# Fitting a nanobody to an ArsR family regulator

A protein surface that mixes oily side chains with charges and amides poses a chemical problem: a binder gains by covering the oily parts, but must make up for the water it strips from their polar neighbours. The site here, on an ArsR family DNA-binding transcriptional regulator from Marinospirillum, offered that mixture along helices and an adjoining loop.

Target sequence: MNLEKMRSQAKEASCFLQACAHQSRLMLLCQLIQEEMNVGQLEERLGIQQPSLSQQLGVLRRQGLISGRRSGQQVYYRVSDSRAKSLVENLYQIFCEEKVNNG

Starting nanobody: QVQLQESGGGLEQAGDSLRLSCAASGLTSSPYAMGWFRQAPGKEREFVAYIGPFGFITYYTNSVKGRFTISRDNAKNTVYLQMNSLKPEDTAVYYCARDLRKLFTSGEEGYAYWGQGTQVTVSS

Predicted complex (target, then binder):
Amino acid sequence: MNLEKMRSQAKEASCFLQACAHQSRLMLLCQLIQEEMNVGQLEERLGIQQPSLSQQLGVLRRQGLISGRRSGQQVYYRVSDSRAKSLVENLYQIFCEEKVNNG
Amino acid sequence: QVQLQESGGGLEQAGDSLRLSCAASGLTSSPYAMGWFRQAPGKEREFVAYIGPFGFITYYTNSVKGRFTISRDNAKNTVYLQMNSLKPEDTAVYYCARDLRKLFTSGEEGYAYWGQGTQVTVSS
């Protein structure tokens, strides 16, 4: 990999990481990779209050990491970026390990 | 304690397909990364495939890429190995195991709770 290609790839990766690097956004991504949810369900499940919840969903949506589908009068969000799915799966393994007691 | 049970092995002809299942029981409050390994007669157990806890990350040994597909159904606590285009060299006892490392490893030392194995035999 030549230096120019490495610099371009690092810039892209950095922008992607910056979009994910926020406590509330990581909580949203972790929840949304497991189940589609509307904003009310996310507020109830995660305890992230308005207007911060809508602001953080907006950041994720503008960066293309989540998408919404309309169902009746509500929008249900899901993670739509394969990089975000893989990243959050790895972070879950690293930080969310359940204790396993071998006896 | 987690217990793993493989099933679906059998005798097949070269070119056929077979699906293995690995069902987990015990205390499984959240999903775990899992691996499939195989051991042919007279050989060491070798890595076949890996799947992350949510099924987004997978890895395969080179000899099975494009022929085998690992998948999971977390509602059933079951991991699958779909084996297409079987070859005689795929003949082995197939084992599933839970990944003890937090990230992917192909080394068997990084796995635990091994199942008893299921025999797959492919005749030419």

All structures and binding effects described here were computed, not measured. Numbering runs sequentially along each chain, without an antibody scheme. Mutations always refer to the binder, and each mutant was built from and compared with the working design, the best so far.

1. The mutant with p.Ser29Met and p.Pro53Gly was a much poorer predicted binder. Binder Pro53 had rested against target Glu89, Tyr92 and Gln93, while binder Ser29 had no steady partner. Glycine may have removed packing and loosened CDR2, but no reliable pose emerged to check this.

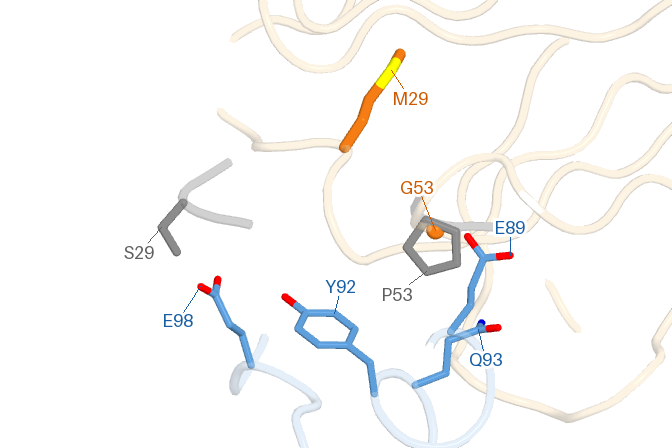
Mutations p.Pro53Gly and p.Ser29Met overlaid on the earlier pose, with old side chains gray, new ones orange, and target Glu89, Tyr92, Gln93 and Glu98 blue. Throughout, dashed lines are the polar contacts of just the one model drawn; the text goes by what most predictions agree on, which may be fewer bonds.

2. Pairing p.Ser30Tyr with p.Leu103Ser left predicted binding about unchanged. Binder position 103 lost its packing against target Asn90 and Ile94, and the new tyrosine only grazed the target. Binder Pro31 gained contact with target Tyr92, perhaps compensating. Neither mutation was kept.

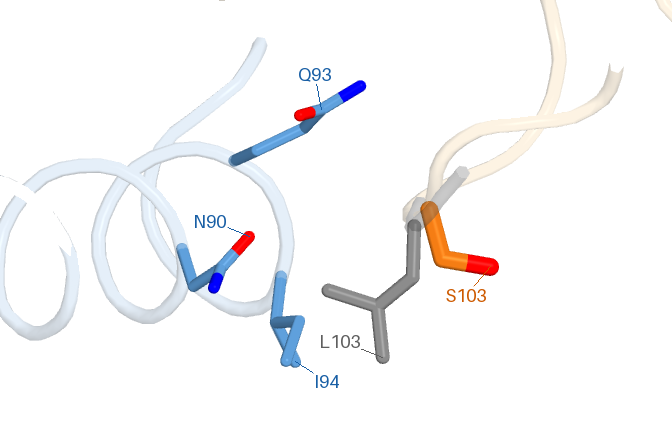
Mutation p.Leu103Ser beside target Asn90, Gln93 and Ile94.

3. Together, p.Gly52Asn and p.Leu103Phe were predicted to impair binding greatly. Both added bulk, the first near target Glu89 and the second against target Asn90 and Ile94. Crowding was plausible, although the mutant could not be placed with confidence.

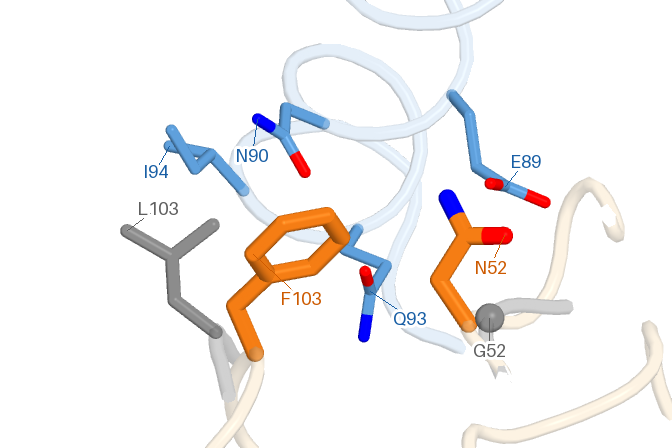
Mutations p.Leu103Phe and p.Gly52Asn overlaid on the earlier pose, near target Glu89, Asn90 and Ile94.

4. Combining p.Ala33Pro and p.Phe54Leu gave a poorer predicted binder, with an uncertain pose. Binder Phe54 had lain against target Ile33, Gln34, Glu89 and Tyr92. Leucine may have covered that patch less well, or proline may have strained CDR1.

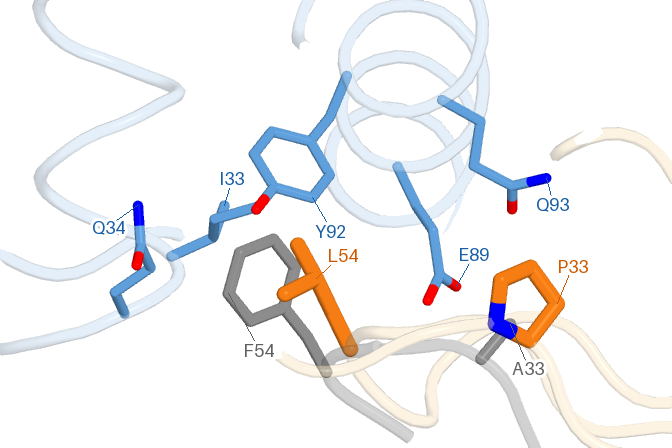
Mutations p.Phe54Leu and p.Ala33Pro with target Ile33, Gln34, Tyr92 and Gln93.

5. The set p.Tyr32Ser, p.Tyr50Glu, p.Gly52Ser and p.Asp99Ser was predicted to impair binding. Binder Tyr50 had hydrogen-bonded to target Gln93, while the other positions made only glancing contact. Without a dependable pose, the cause remained open.

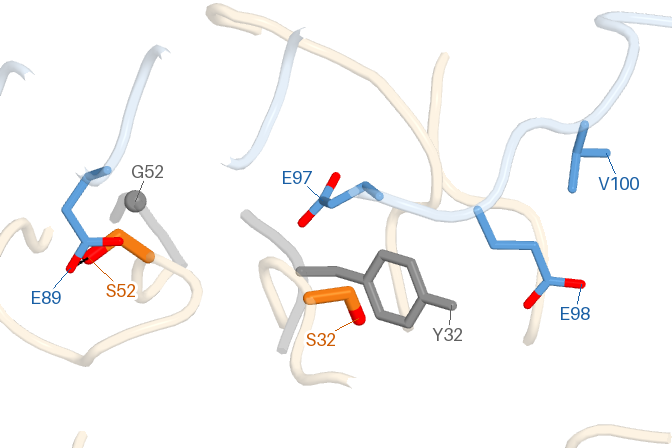
Mutations p.Tyr32Ser and p.Gly52Ser with target Glu89, Glu97, Glu98 and Val100.

6. With p.Ser29Asn, p.Gly52Thr, p.Pro53His and p.Ile57Tyr, the nanobody became a much poorer predicted binder and had no trustworthy pose. Binder Pro53 and Ile57 had both pressed against target Glu89, so larger side chains may have overfilled that space.

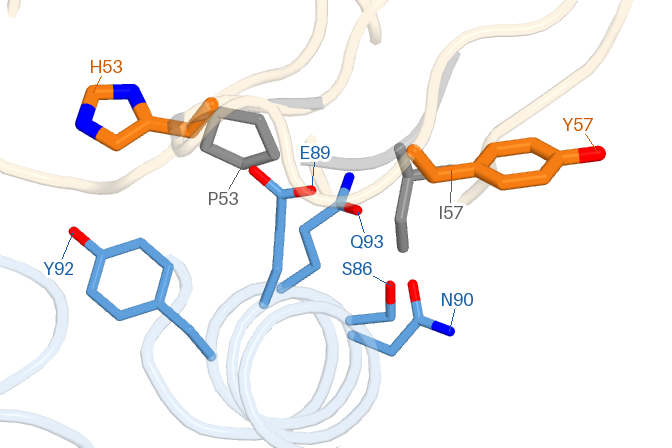
Mutations p.Ile57Tyr and p.Pro53His overlaid on the earlier pose, near target Ser86, Glu89 and Tyr92.

7. The pair p.Tyr32His and p.Ile57Asn was predicted to improve binding. Binder Asn57 kept the backbone hydrogen bond to target Glu89 and added side-chain bonds to target Ser86, Glu89 and Asn90. An amide both donates and accepts hydrogen bonds, which probably suited this polar patch better than isoleucine did. Binder His32 also settled against target Glu97, so either mutation could have helped. Both entered the working design.

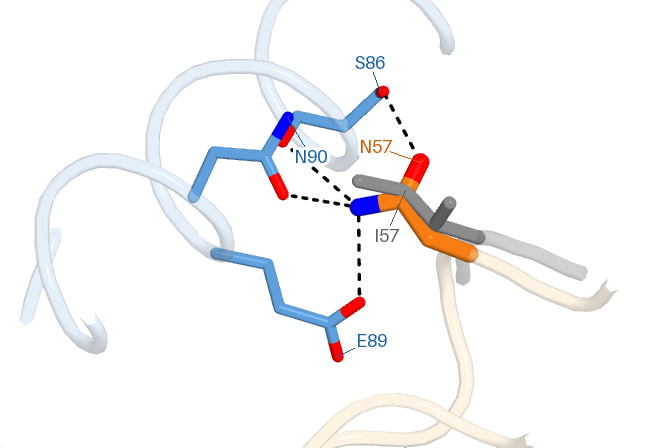
Mutation p.Ile57Asn beside target Ser86, Glu89 and Asn90.

8. Introducing p.Phe56Gln, p.Asn57Ser, p.Arg98Lys and p.Asp99Ser produced a poorer predicted binder. Binder Gln56 retained phenylalanine's partners, but the shorter Ser57 held only target Glu89, losing target Ser86 and Asn90. Binder Leu103 also came away from target Ile94. New backbone bonds from CDR1 apparently did not compensate.

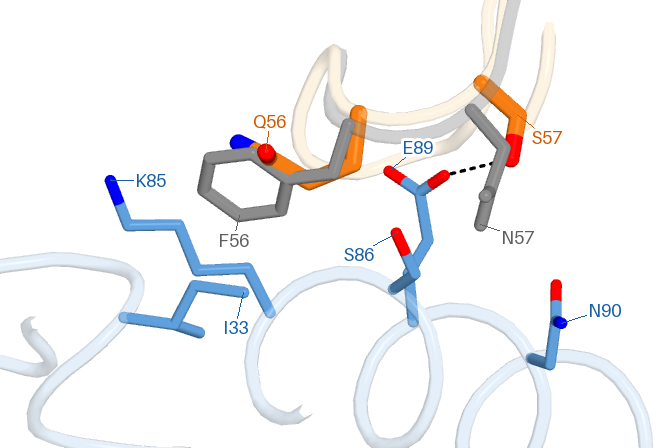
Mutations p.Phe56Gln and p.Asn57Ser with target Lys85, Ser86, Glu89 and Asn90.

9. The mutant carrying p.His32Arg and p.Asp99Val was a better predicted binder. Binder position 32 exchanged packing on target Glu97 for packing on target Glu98 and a hydrogen bond to the backbone of target Cys96. Binder Arg98 gained a salt bridge to target Glu98, while target Gln93 traded bonds with binder Tyr50 and Lys102 for one with binder Ala33. The new valine made little contact, but adding a positive charge and removing a negative one may have suited the acidic target loop. Both mutations were carried forward.

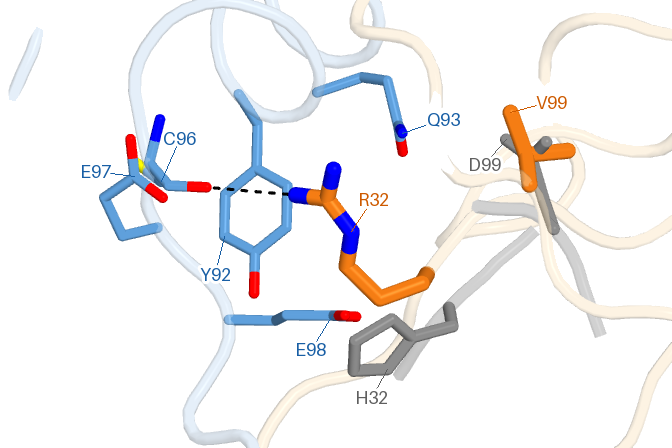
Mutations p.His32Arg and p.Asp99Val with target Gln93, Cys96, Glu97 and Glu98.

10. Applied together, p.Pro53Lys, p.Gly55Lys, p.Arg101Ser and p.Tyr113Ser were predicted to impair binding severely, leaving no reliable pose. Binder Pro53 and Gly55 had helped cradle target Glu89. Lysines offered the opposite charge to that glutamate, but the shape of the turn may have mattered more.

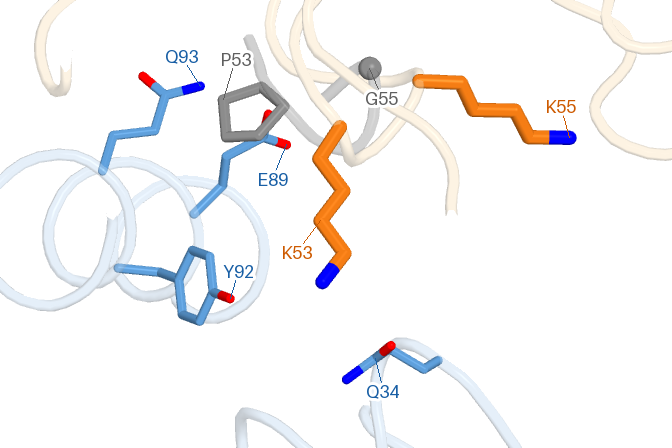
Mutations p.Pro53Lys and p.Gly55Lys with target Gln34, Glu89, Tyr92 and Gln93.

11. Mutations p.Ser29Thr and p.Phe54Asp made a far poorer predicted binder, whose placement was uncertain. Aspartate removed the ring that had covered target Ile33 and Tyr92 and put a negative charge where target Glu89 had been a neighbour. Both effects were likely unfavorable.

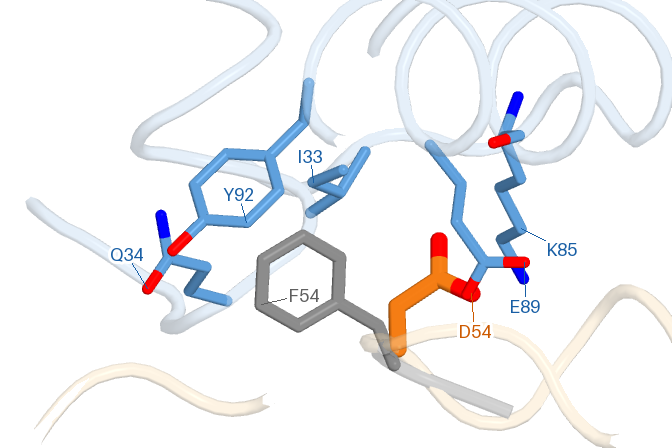
Mutation p.Phe54Asp overlaid on the earlier pose, near target Ile33, Glu89 and Tyr92.

12. The combination of p.Leu27Gln and p.Asn57Thr was predicted to impair binding. Binder position 27 stayed peripheral. Like serine earlier, binder Thr57 bonded to target Glu89 but lost target Ser86 and Asn90, again suggesting that the amide's reach mattered.

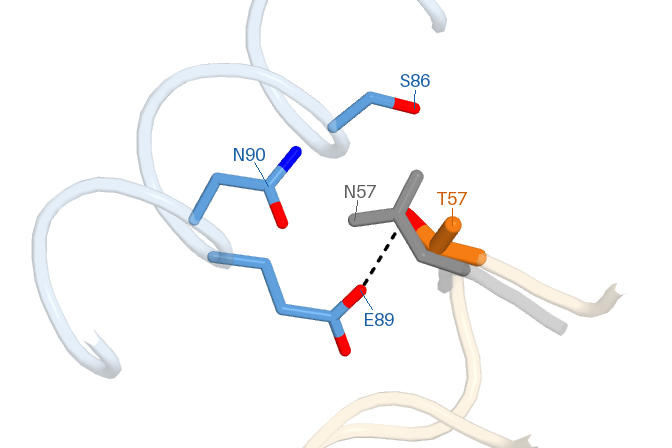
Mutation p.Asn57Thr beside target Ser86, Glu89 and Asn90.

13. A mutant with p.Arg32Val, p.Phe54Val, p.Gly55Arg and p.Lys102Ser was a much poorer predicted binder. It lacked the aromatic ring at binder position 54 and the side chains that had bonded to the target backbone at Cys96 and Ile94. No convincing pose emerged, and the effects could not be separated.

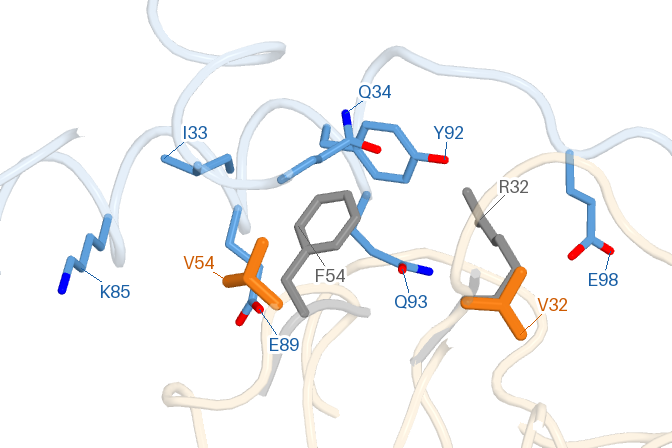
Mutations p.Phe54Val and p.Arg32Val overlaid on the earlier pose, near target Ile33, Tyr92 and Glu98.

14. The set p.Leu27Val, p.Ser30Leu, p.Ala33Leu and p.Arg98Asn was predicted to impair binding sharply. Binder Leu30 gained packing against target Tyr92, but the pose shifted, and the salt bridge to target Glu98 disappeared. Binder Ala33's bond to target Gln93 and binder Arg32's bond to target Cys96 went too. The added oily contact seemed a poor exchange.

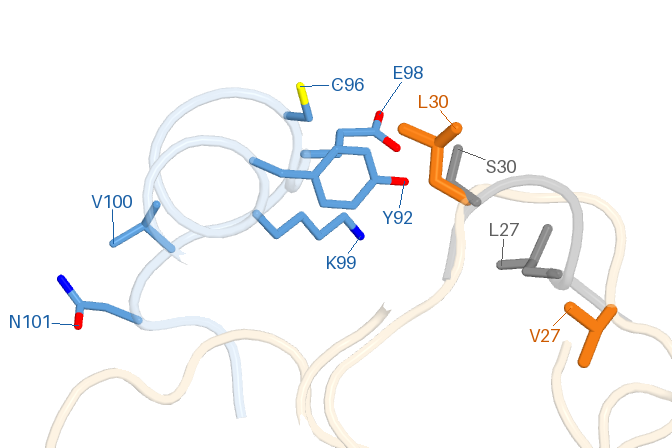
Mutations p.Ser30Leu and p.Leu27Val with target Tyr92, Glu98, Lys99 and Asn101.

15. Pairing p.Phe54Val with p.Asn57His yielded a far poorer predicted binder that could not be reliably positioned. Valine probably covered less of target Ile33 and Tyr92, and histidine may not have reproduced asparagine's hydrogen-bond geometry.

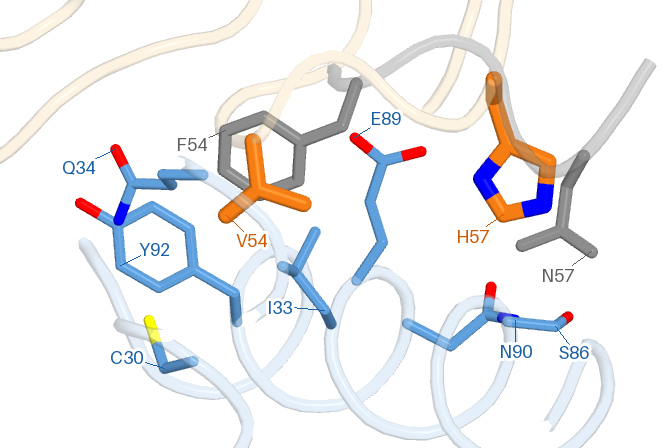
Mutations p.Phe54Val and p.Asn57His with target Ile33, Ser86, Glu89, Asn90 and Tyr92.

16. Together, p.Arg32Tyr, p.Ala33Gly, p.Asn57Thr and p.Lys102Ile were predicted to impair binding greatly. Threonine again missed target Ser86 and Asn90. The nanobody also moved, losing bonds to target Cys96 and Ile94 and the salt bridge to target Glu98. New hydrogen bonds elsewhere were apparently insufficient.

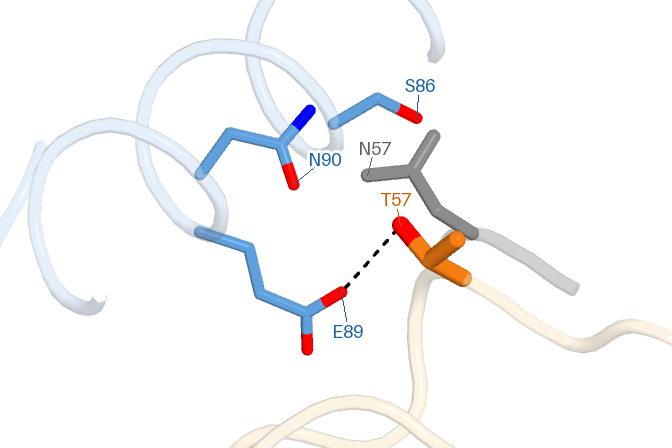
Mutation p.Asn57Thr with target Ser86, Glu89 and Asn90.

17. Combining p.Gly26Leu, p.Leu103Ile, p.Phe104Tyr and p.Gly110Asp gave a better predicted binder. In the working design, binder Leu103 had packed only against target Ile94, whereas Ile103 also met target Asn90 and Gln93, perhaps because its branching fitted better. Binder Tyr104 brushed target Ser86 and Asn90, and binder Pro31 and Val99 gained backbone bonds to target Tyr92 and Gln93, respectively. Binder positions 26 and 110 made no steady contact. No single mutation could be credited, and all four were kept.

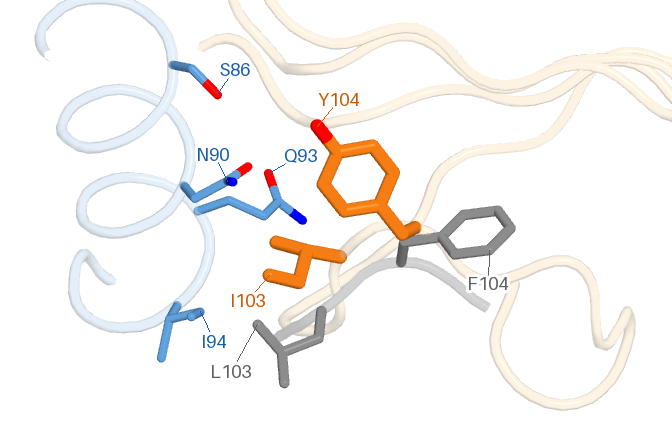
Mutations p.Leu103Ile and p.Phe104Tyr with target Ser86, Asn90, Gln93 and Ile94.

18. With p.Gly55Arg and p.Phe56Tyr, the mutant was a much poorer predicted binder. Local contacts survived, and binder Tyr56 even added a bond to the backbone of target Ile33. However, the pose shifted and CDR1 lost bonds to target Tyr92, Gln93 and Cys96, suggesting that a local gain had cost the fit elsewhere.

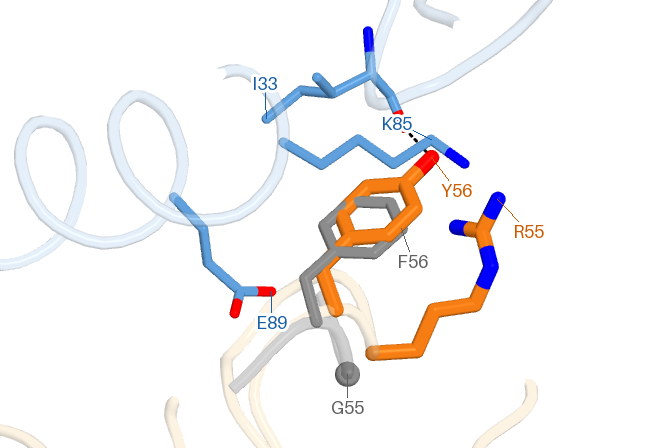
Mutations p.Phe56Tyr and p.Gly55Arg with target Ile33, Lys85 and Glu89.

Mutant 17 was the best overall, a far better predicted binder than the starting nanobody, although its modelled interface was only moderately confident. Relative to the start, it carried p.Gly26Leu, p.Tyr32Arg, p.Ile57Asn, p.Asp99Val, p.Leu103Ile, p.Phe104Tyr and p.Gly110Asp.

Final sequence: QVQLQESGGGLEQAGDSLRLSCAASLLTSSPRAMGWFRQAPGKEREFVAYIGPFGFNTYYTNSVKGRFTISRDNAKNTVYLQMNSLKPEDTAVYYCARVLRKIYTSGEEDYAYWGQGTQVTVSS

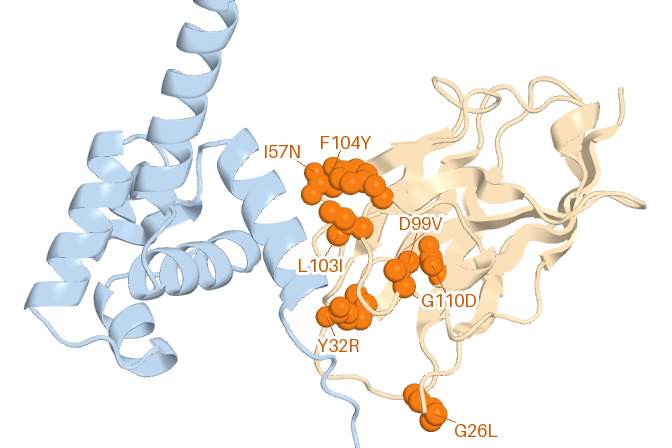
The final complex, with the target pale blue, the binder pale orange and side chains that differ from the start as orange spheres.

The predictions favored a binder whose CDR2 backbone cradled target Glu89, with a compact Pro53, an aromatic Phe54, a small Gly55 and Phe56 packed alongside. At binder position 57, they favored asparagine's amide, which reached target Ser86, Glu89 and Asn90. They also favored arginines at binder positions 32 and 98 facing the acidic loop, an uncharged binder position 99, and a branched, oily binder Ile103 against target Asn90, Gln93 and Ile94.

The predictions argued against bulky or charged replacements at binder positions 52, 53 and 55, losing the ring at 54, short hydroxyl side chains at 57, and changes that pulled CDR1 from its hydrogen bonds. Because every mutant combined several mutations, each of these preferences remained an inference.